An arginine projects from a helix of the target, with a histidine beside it and two glutamates a turn further along. It belongs to a mostly helical site on a formylmethanofuran dehydrogenase subunit E domain-containing protein from unclassified Candidatus Omnitrophota. The binder is a nanobody, and both chains are numbered sequentially, without an antibody numbering scheme. Every structure and outcome here is a model's prediction, and none comes from an experiment.

The target sequence is MDKKELLKAGIRFHGHLGPYLVLGLLAGGIALKKLNCKKHFGVKVKVYGATEKPKSCLIDGLQLSTGATFGKGNILKVPAKKIKIAVSNTMNNKKLEVSLKAGLVERLSAAKTHRDSEELALDLYKSEPSVLFKLT

The nanobody starts as QVQLQESGGGLVQAGGSLRLSCAASGSTVSLYNMGWYRQAPGKEREFVAGIVRDYLEFYADSVKGRFTISRDNDTVYLQMNSLKPEDTAVYYCAALYSSNVENEGRIDYWGQGTQVTVSS

A model of the two together, with the target as the first chain:
Amino acid sequence: MDKKELLKAGIRFHGHLGPYLVLGLLAGGIALKKLNCKKHFGVKVKVYGATEKPKSCLIDGLQLSTGATFGKGNILKVPAKKIKIAVSNTMNNKKLEVSLKAGLVERLSAAKTHRDSEELALDLYKSEPSVLFKLT
Amino acid sequence: QVQLQESGGGLVQAGGSLRLSCAASGSTVSLYNMGWYRQAPGKEREFVAGIVRDYLEFYADSVKGRFTISRDNDTVYLQMNSLKPEDTAVYYCAALYSSNVENEGRIDYWGQGTQVTVSS
Repeated sequence: MDKKELLKAGIRFHGHLGPYLVLGLLAGGIALKKLNCKKHFGVKVKVYGATEKPKSCLIDGLQLSTGATFGKGNILKVPAKKIKIAVSNTMNNKKLEVSLKAGLVERLSAAKTHRDSEELALDLYKSEPSVLFKLT
Repeated sequence: QVQLQESGGGLVQAGGSLRLSCAASGSTVSLYNMGWYRQAPGKEREFVAGIVRDYLEFYADSVKGRFTISRDNDTVYLQMNSLKPEDTAVYYCAALYSSNVENEGRIDYWGQGTQVTVSS
């Protein structure tokens, strides 16, 4: 699915364009690529620190980009102070953690209006993942 | 506080082209996403095309490949090619704060409409 089509699917599913939706779309994409996971059934996801709005919108993006879903039981929420996304390749047990770079955290907290959030979402979606995420 | 004015409608033969324009004015126009809806006689109004900011274009399946939405600041366009009699309708410009441009219930402002008639 090309990048614009994935974003359209995100808006249709989520009902709104926001920065955390976009981060979930991007984080899942880079994690699957890095781990060489098969989408849907070859992946497990644990999402830390995203239990309340607006941060919880990350989960909608992750479900779409990874194919891990609450219905299948291969994505989970975990309470924590900071956002962290733990992704596992279920075929070979390789793991990756995705966290947000400090500059991104500042940009997210500075977005105060709906328009700011929508603009930020598009800017993030066009960004290189290395600008947004720390992989470990 | 957004006002929308459509233009470019008219009579055209099947296979022809028309370009609709929508001039948007008001103090907050730049905050709004834009779209086109249409209503044929006796039918419900339906989504045609929408654009989130100037980046992400949505199309109804019935018009994909024939219609192109575009935006230049406060003006939105609908280029309609390969027109069919079933495209005959009143075309409405729409503005919405939401990025969910395909949802008629989220439209905040409507234009007055412009008639497009496609003869066989």

At the outset, the binder's CDR1 loop meets that arginine, R115. CDR2 lies across target K4, L7, K8 and L122, while CDR3 reaches target R12, L17 and H114. Each variant makes swaps in the binder and is compared with the parent sequence, meaning the best design so far.

What happens when S30R, V52T, Y97F and S98G alter all three loops at once? The variant is far less likely to bind, by the model. In the parent, S30 makes a backbone hydrogen bond with target R115, Y97 rests against target H114, and V52 and S98 only graze the site. The variant cannot be placed reliably, so there are no new contacts to read, and no single swap can be blamed.

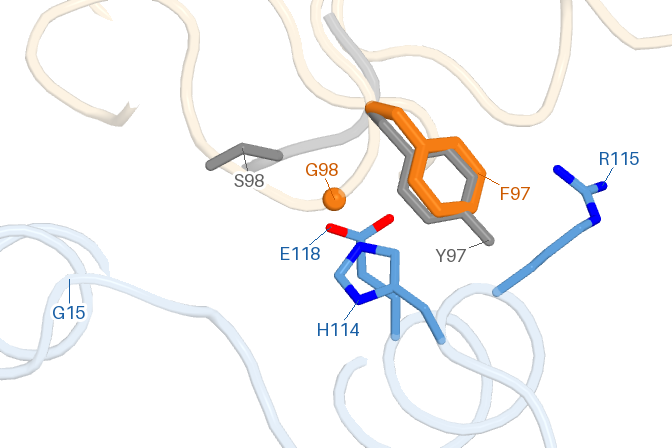
Y97F and S98G are overlaid on the parent's pose near target G15, H114, R115 and E118, with old side chains gray, new ones orange and target residues blue. Each close-up shows one of several predicted models, with close polar atoms joined by dashes; the text goes by what most predictions agree on, which may be fewer bonds.

How does N100L fare in CDR3? The model rates it more likely to bind. The asparagine only brushes target I11 and G15, whereas leucine settles against both. A nonpolar side chain plausibly suits a patch made of an isoleucine and the open space over a glycine. Although binder R53 loses its packing against target E119, this variant becomes the parent sequence.

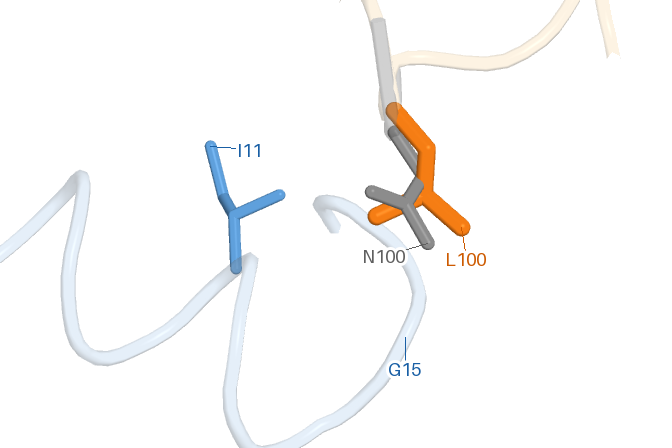
N100L is shown with target I11 and G15.

What about two phenylalanines, from L56F in CDR2 and Y97F in CDR3? Binding becomes much less likely, by the model, and no dependable pose emerges. L56 normally nestles among target K4, L7 and K8, where a rigid ring may fit poorly. Y97F also removes the hydroxyl from the ring lying against target H114, so either swap could be responsible.

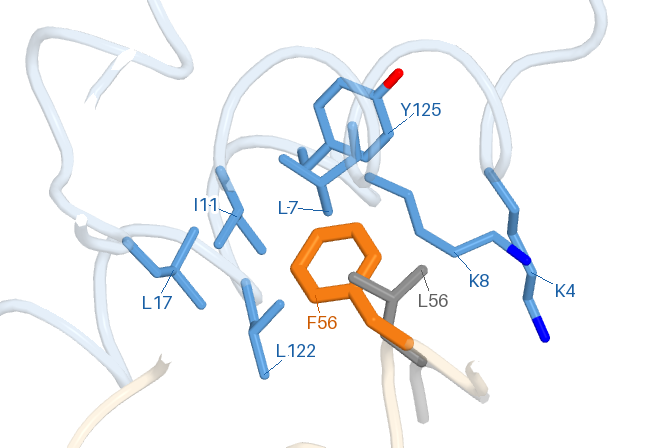
L56F is overlaid on the parent's pose among target K4, L7, K8, I11 and L122.

What does V52A do on its own in CDR2? It leaves the nanobody far less likely to bind in the prediction, with no clear placement on the target. The valine makes only glancing contact with target L17 and E118, too little to explain the drop. Its shape may instead support the binder's own loops.

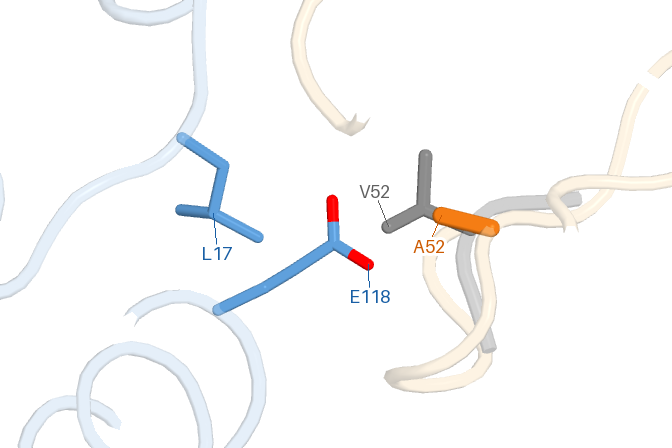
V52A is overlaid on the parent's pose near target L17 and E118.

How does the model respond to N33K in CDR1? It finds the variant less likely to bind. N33 hydrogen-bonds to target E118, and lysine, despite its complementary charge, holds no lasting contact. The pose shifts: binder Y32 takes up contacts with target R115 and E118, while L31, Y55 and L56 each lose some packing. The short amide probably fits a spacing that the long lysine cannot.

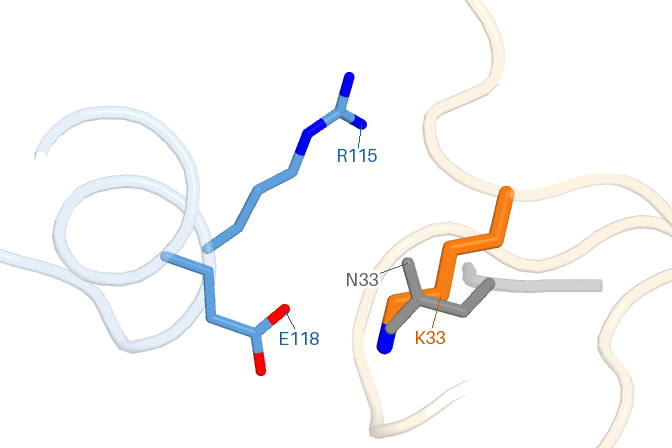
N33K is shown with target R115 and E118.

What follows from making CDR1 more positive with S30R and L31K? By the model, this variant is more likely to bind, and it becomes the parent sequence. The contacts do not explain why. S30 had skimmed target R115 and L31 had leaned against it, yet R30 has no steady partner and K31 only grazes that arginine. Neither swap can take the credit alone.

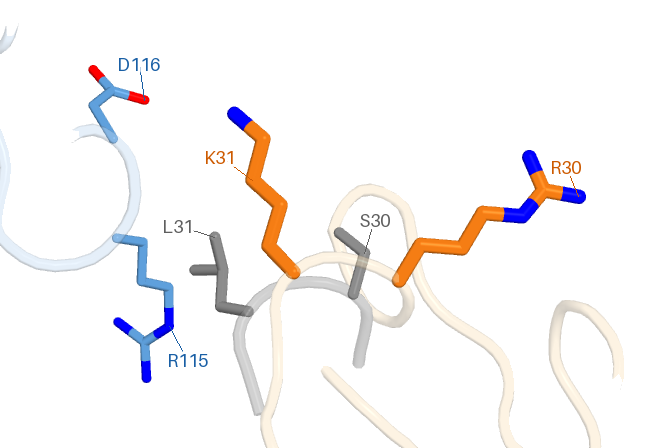
L31K and S30R are shown near target R115 and D116.

What if CDR2 takes V52L, R53K, Y55S and F58I together? The predicted likelihood of binding falls steeply, and the model cannot settle on a pose. In the parent, R53 forms a salt bridge with target E118 and hydrogen-bonds to the backbone of R115. Y55 covers target K4, L7 and K126, and F58 covers target K8 and R12. Losing both rings and the arginine plausibly strips away much of this surface, though the change at V52 may matter too.

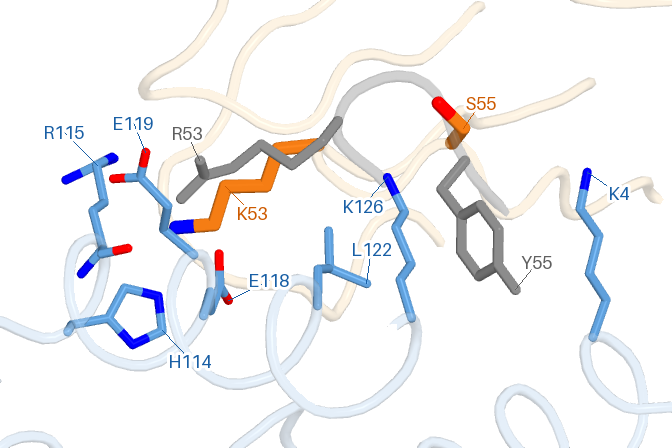
Y55S and R53K are overlaid on the parent's pose near target K4, R115, E118, E119, L122 and K126.

Where do Y55H, F58Y, S98Y and E102R lead? They give a variant that the model considers far less likely to bind and cannot position with confidence. E102R replaces the acidic partner of target R12 with a like charge, which may repel it. However, the other swaps alter both CDR2 rings and add bulk near target H114 and E118, so the cause stays open.

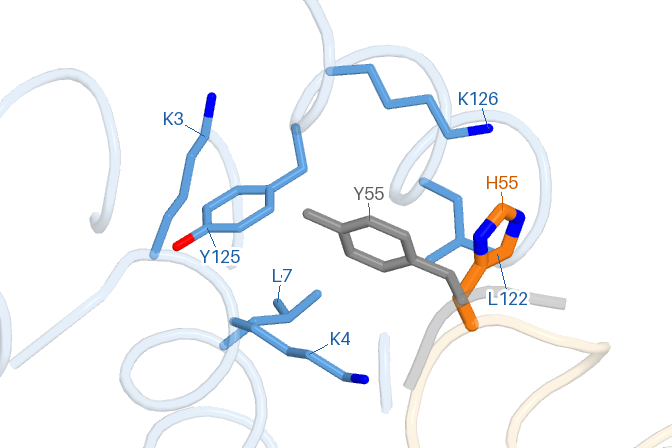
Y55H is shown with target K4, L7, L122, Y125 and K126.

And the combination of Y55F, L56R, Y97F and S99K? Here the modelled chance of binding drops sharply, leaving no trustworthy pose. L56R puts a positive charge where leucine sat between target K4 and K8. S99K replaces a small residue that hydrogen-bonds to target E118 and the backbone of L17. Repulsion and crowding are plausible causes, but cannot be separated from the loss of two tyrosine hydroxyls.

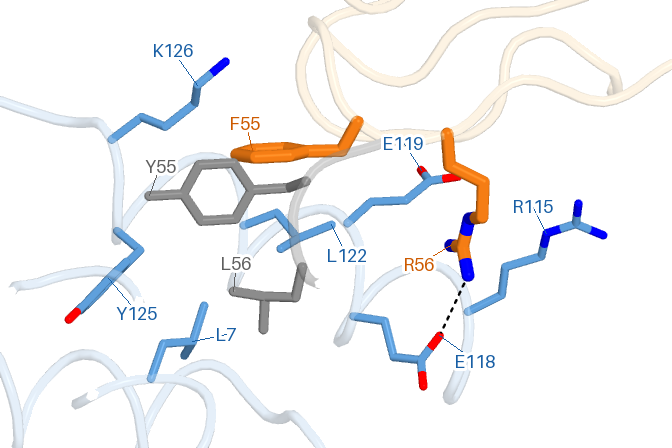
Y55F and L56R are shown with target L7, E119, L122, Y125 and K126.

What comes of pairing Y97D with S98G in CDR3? The pair is less likely to bind, according to the model. Y97 lies against target H114 and makes a backbone hydrogen bond with it, while the aspartate finds no stable contact. S98 lightly touches target H114 and E118, and glycine keeps only the touch on E118.

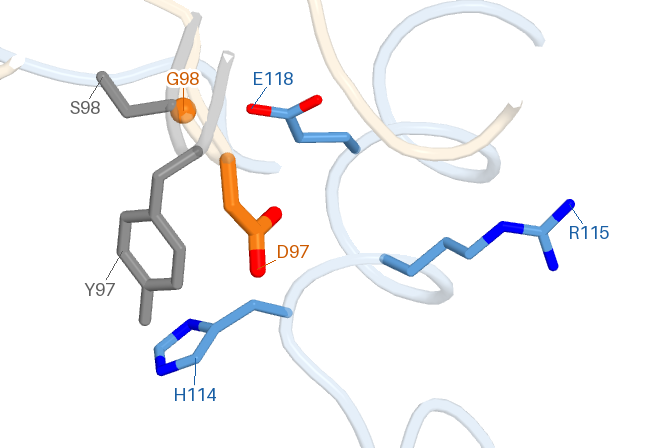
Y97D and S98G are shown with target H114, R115 and E118.

How does S98G behave alone? It lowers the predicted likelihood of binding. Glycine gains a backbone-to-backbone hydrogen bond with target L17, and binder S99 and R106 bond to the backbone of target G15. But S99 loses its own bond to L17, L100 moves from target G15 to R12, and F58 leaves R12. Glycine's flexibility may let this parent's loop slip into a less favorable arrangement.

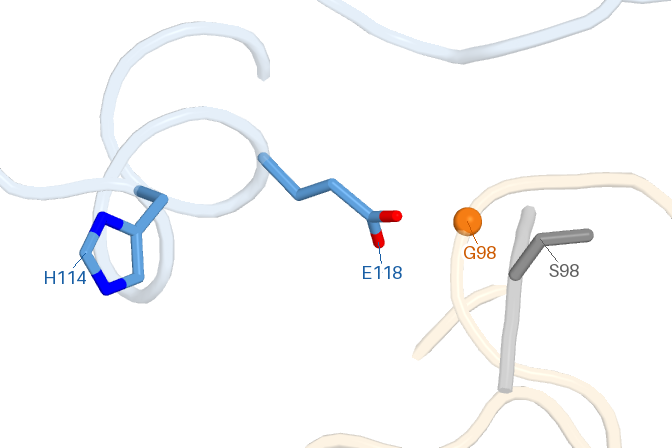
S98G is shown with target H114 and E118.

And Y97D alone? The model finds it about as likely to bind as the parent sequence, which stays in place. The contacts with target H114 disappear, while binder K31 gains packing against target R115. The tyrosine ring therefore seems dispensable here, and the earlier pair's decline more probably came from S98G.

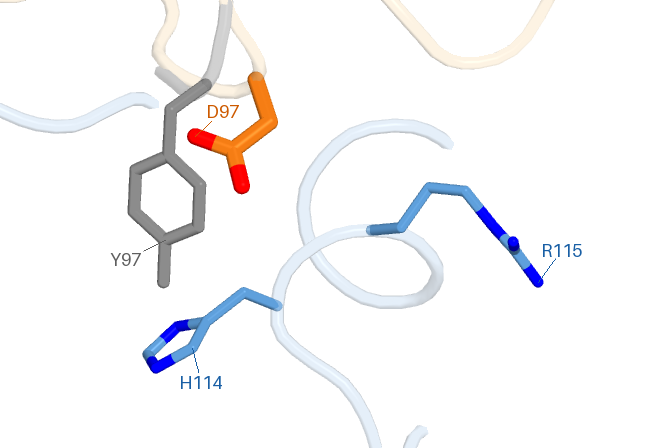
Y97D is shown with target H114 and R115.

What is the effect of R30S, R53K, Y97P and L100N? Together they make binding less likely, by the model. K53 keeps contact with target L122 but lacks the arginine's links to R115, E118 and E119. P97 gives up target H114 and just brushes R115, and N100 touches target G15 without I11. Position 30 has no steady contact either way. Undoing N100L probably contributes, although it is not isolated here.

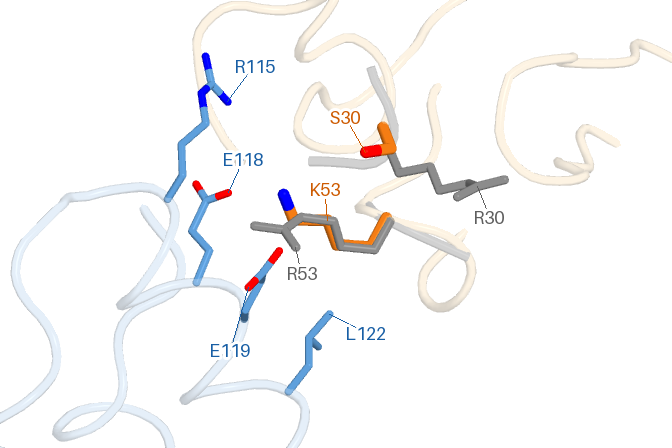
R53K and R30S are shown with target R115, E118, E119 and L122.

What does Y55H do without other swaps? The resulting nanobody is predicted to be less likely to bind. Tyrosine spans target K4, L7 and K126 and makes a backbone hydrogen bond with K4, whereas histidine rests only against target L122. Binder F58 also loses target R12, and new contacts from R53 and Y97 evidently do not compensate. The larger ring seems better able to bridge the two helices.

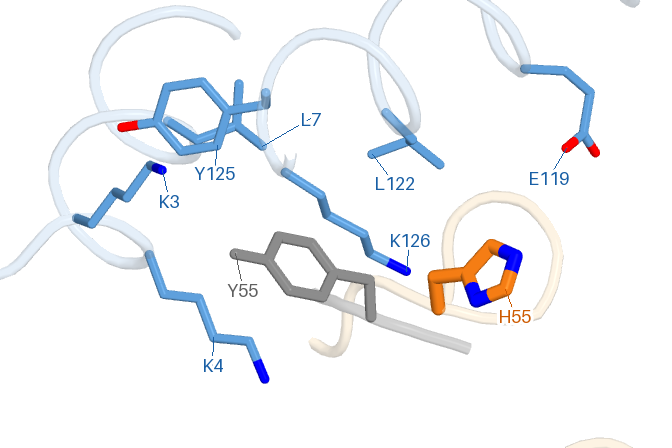
Y55H is shown with target K4, L7, E119, L122 and K126.

How do R53K, L96A, Y97R and L100Y work out? The modelled likelihood of binding is essentially unchanged, so the parent sequence stays. Y100 covers target I11 and G15 and also reaches R12. On the other hand, K53 retains only target L122, A96 loses a faint touch on target R115, and R97 brings a like charge near that arginine. Binder N33, E57 and S99 each lose a polar contact, while R106 gains one. The broader packing may offset these costs.

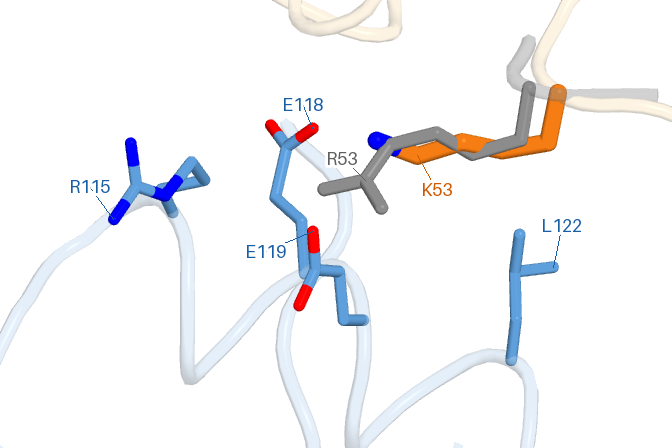
R53K is shown with target R115, E118, E119 and L122.

What happens when Y32W and G105S accompany Y97D and S98G? This variant is more likely to bind, by the model, and becomes the parent sequence. D97 now forms a salt bridge with target R115 and keeps the backbone hydrogen bond to H114. W32 touches R115 more lightly than tyrosine did, G98 grazes target H114 and E118, and S105 has no lasting target contact. Since Y97D with S98G did worse than its parent, Y32W, G105S or both make the difference, perhaps by helping the aspartate reach the arginine.

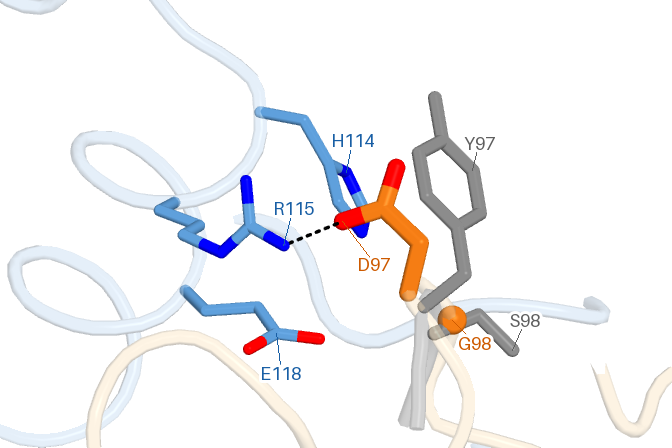
Y97D and S98G are shown with target H114, R115 and E118.

What do K31L, Y55I, L56F and G98T bring? The model judges the variant far less likely to bind and offers no reliable pose. Y55I removes the ring spanning target K4, L7, L122 and K126, and L56F enlarges its snugly placed neighbor. The other swaps alter K31, whose backbone bonds to target R115, and add bulk near target H114 and E118. A disturbed CDR2 fit would agree with earlier variants, but the blame cannot be divided.

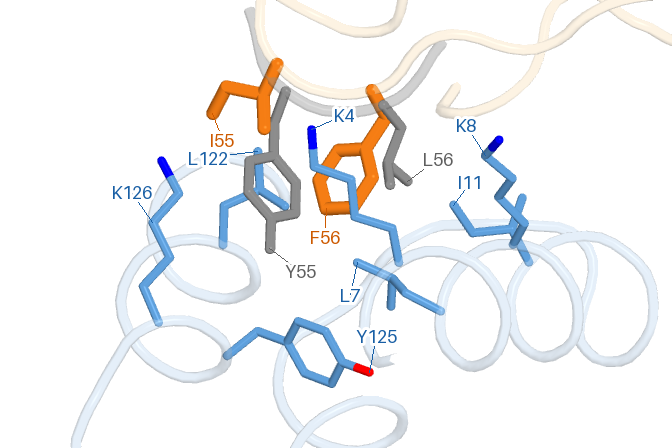
L56F and Y55I are overlaid on the parent's pose among target K4, L7, K8, L122 and K126.

The best design overall carries S30R, L31K, Y32W, Y97D, S98G, N100L and G105S. By the model, it is far more likely to bind than the starting nanobody, and its interface is predicted with confidence.

Its sequence is QVQLQESGGGLVQAGGSLRLSCAASGSTVRKWNMGWYRQAPGKEREFVAGIVRDYLEFYADSVKGRFTISRDNDTVYLQMNSLKPEDTAVYYCAALDGSLVENESRIDYWGQGTQVTVSS

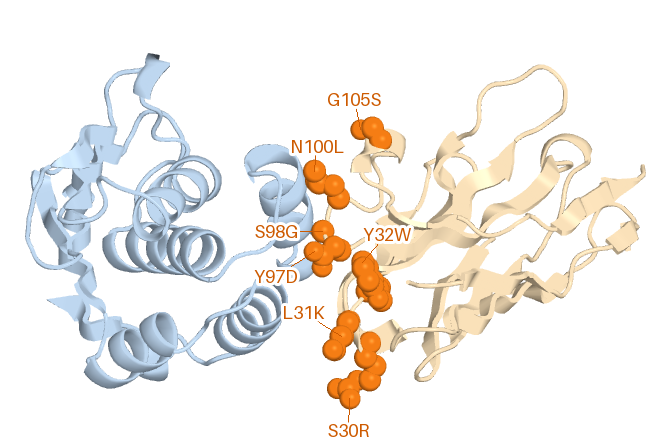
The whole final complex shows the target in pale blue and the binder in pale orange, with side chains that differ from the start as orange spheres.

For this target, the predictions favor keeping CDR2 intact. It supplies a large ring at binder position 55, a leucine at 56 and a phenylalanine at 58 to cover target L7, L122 and the stems of nearby lysines and R12. They also favor a sizeable hydrophobic side chain at 100, over target I11 and G15, with leucine the best supported.

Around this packing, the favored design matches charges: binder E57 with target K4, E102 with R12, R53 with E119, and D97 with R115. That last pairing appears only with supporting swaps. Short polar side chains at binder 33 and 99 bond to target E118 and the backbone of L17, and the positive pair at 30 and 31 helps for reasons the contacts leave unclear.

The predictions argue against replacing V52 or Y55, lengthening N33 to lysine, or using S98G alone. Replacing L56 or reversing the charge of E102 also looks risky, although those swaps were tested only in combination with others.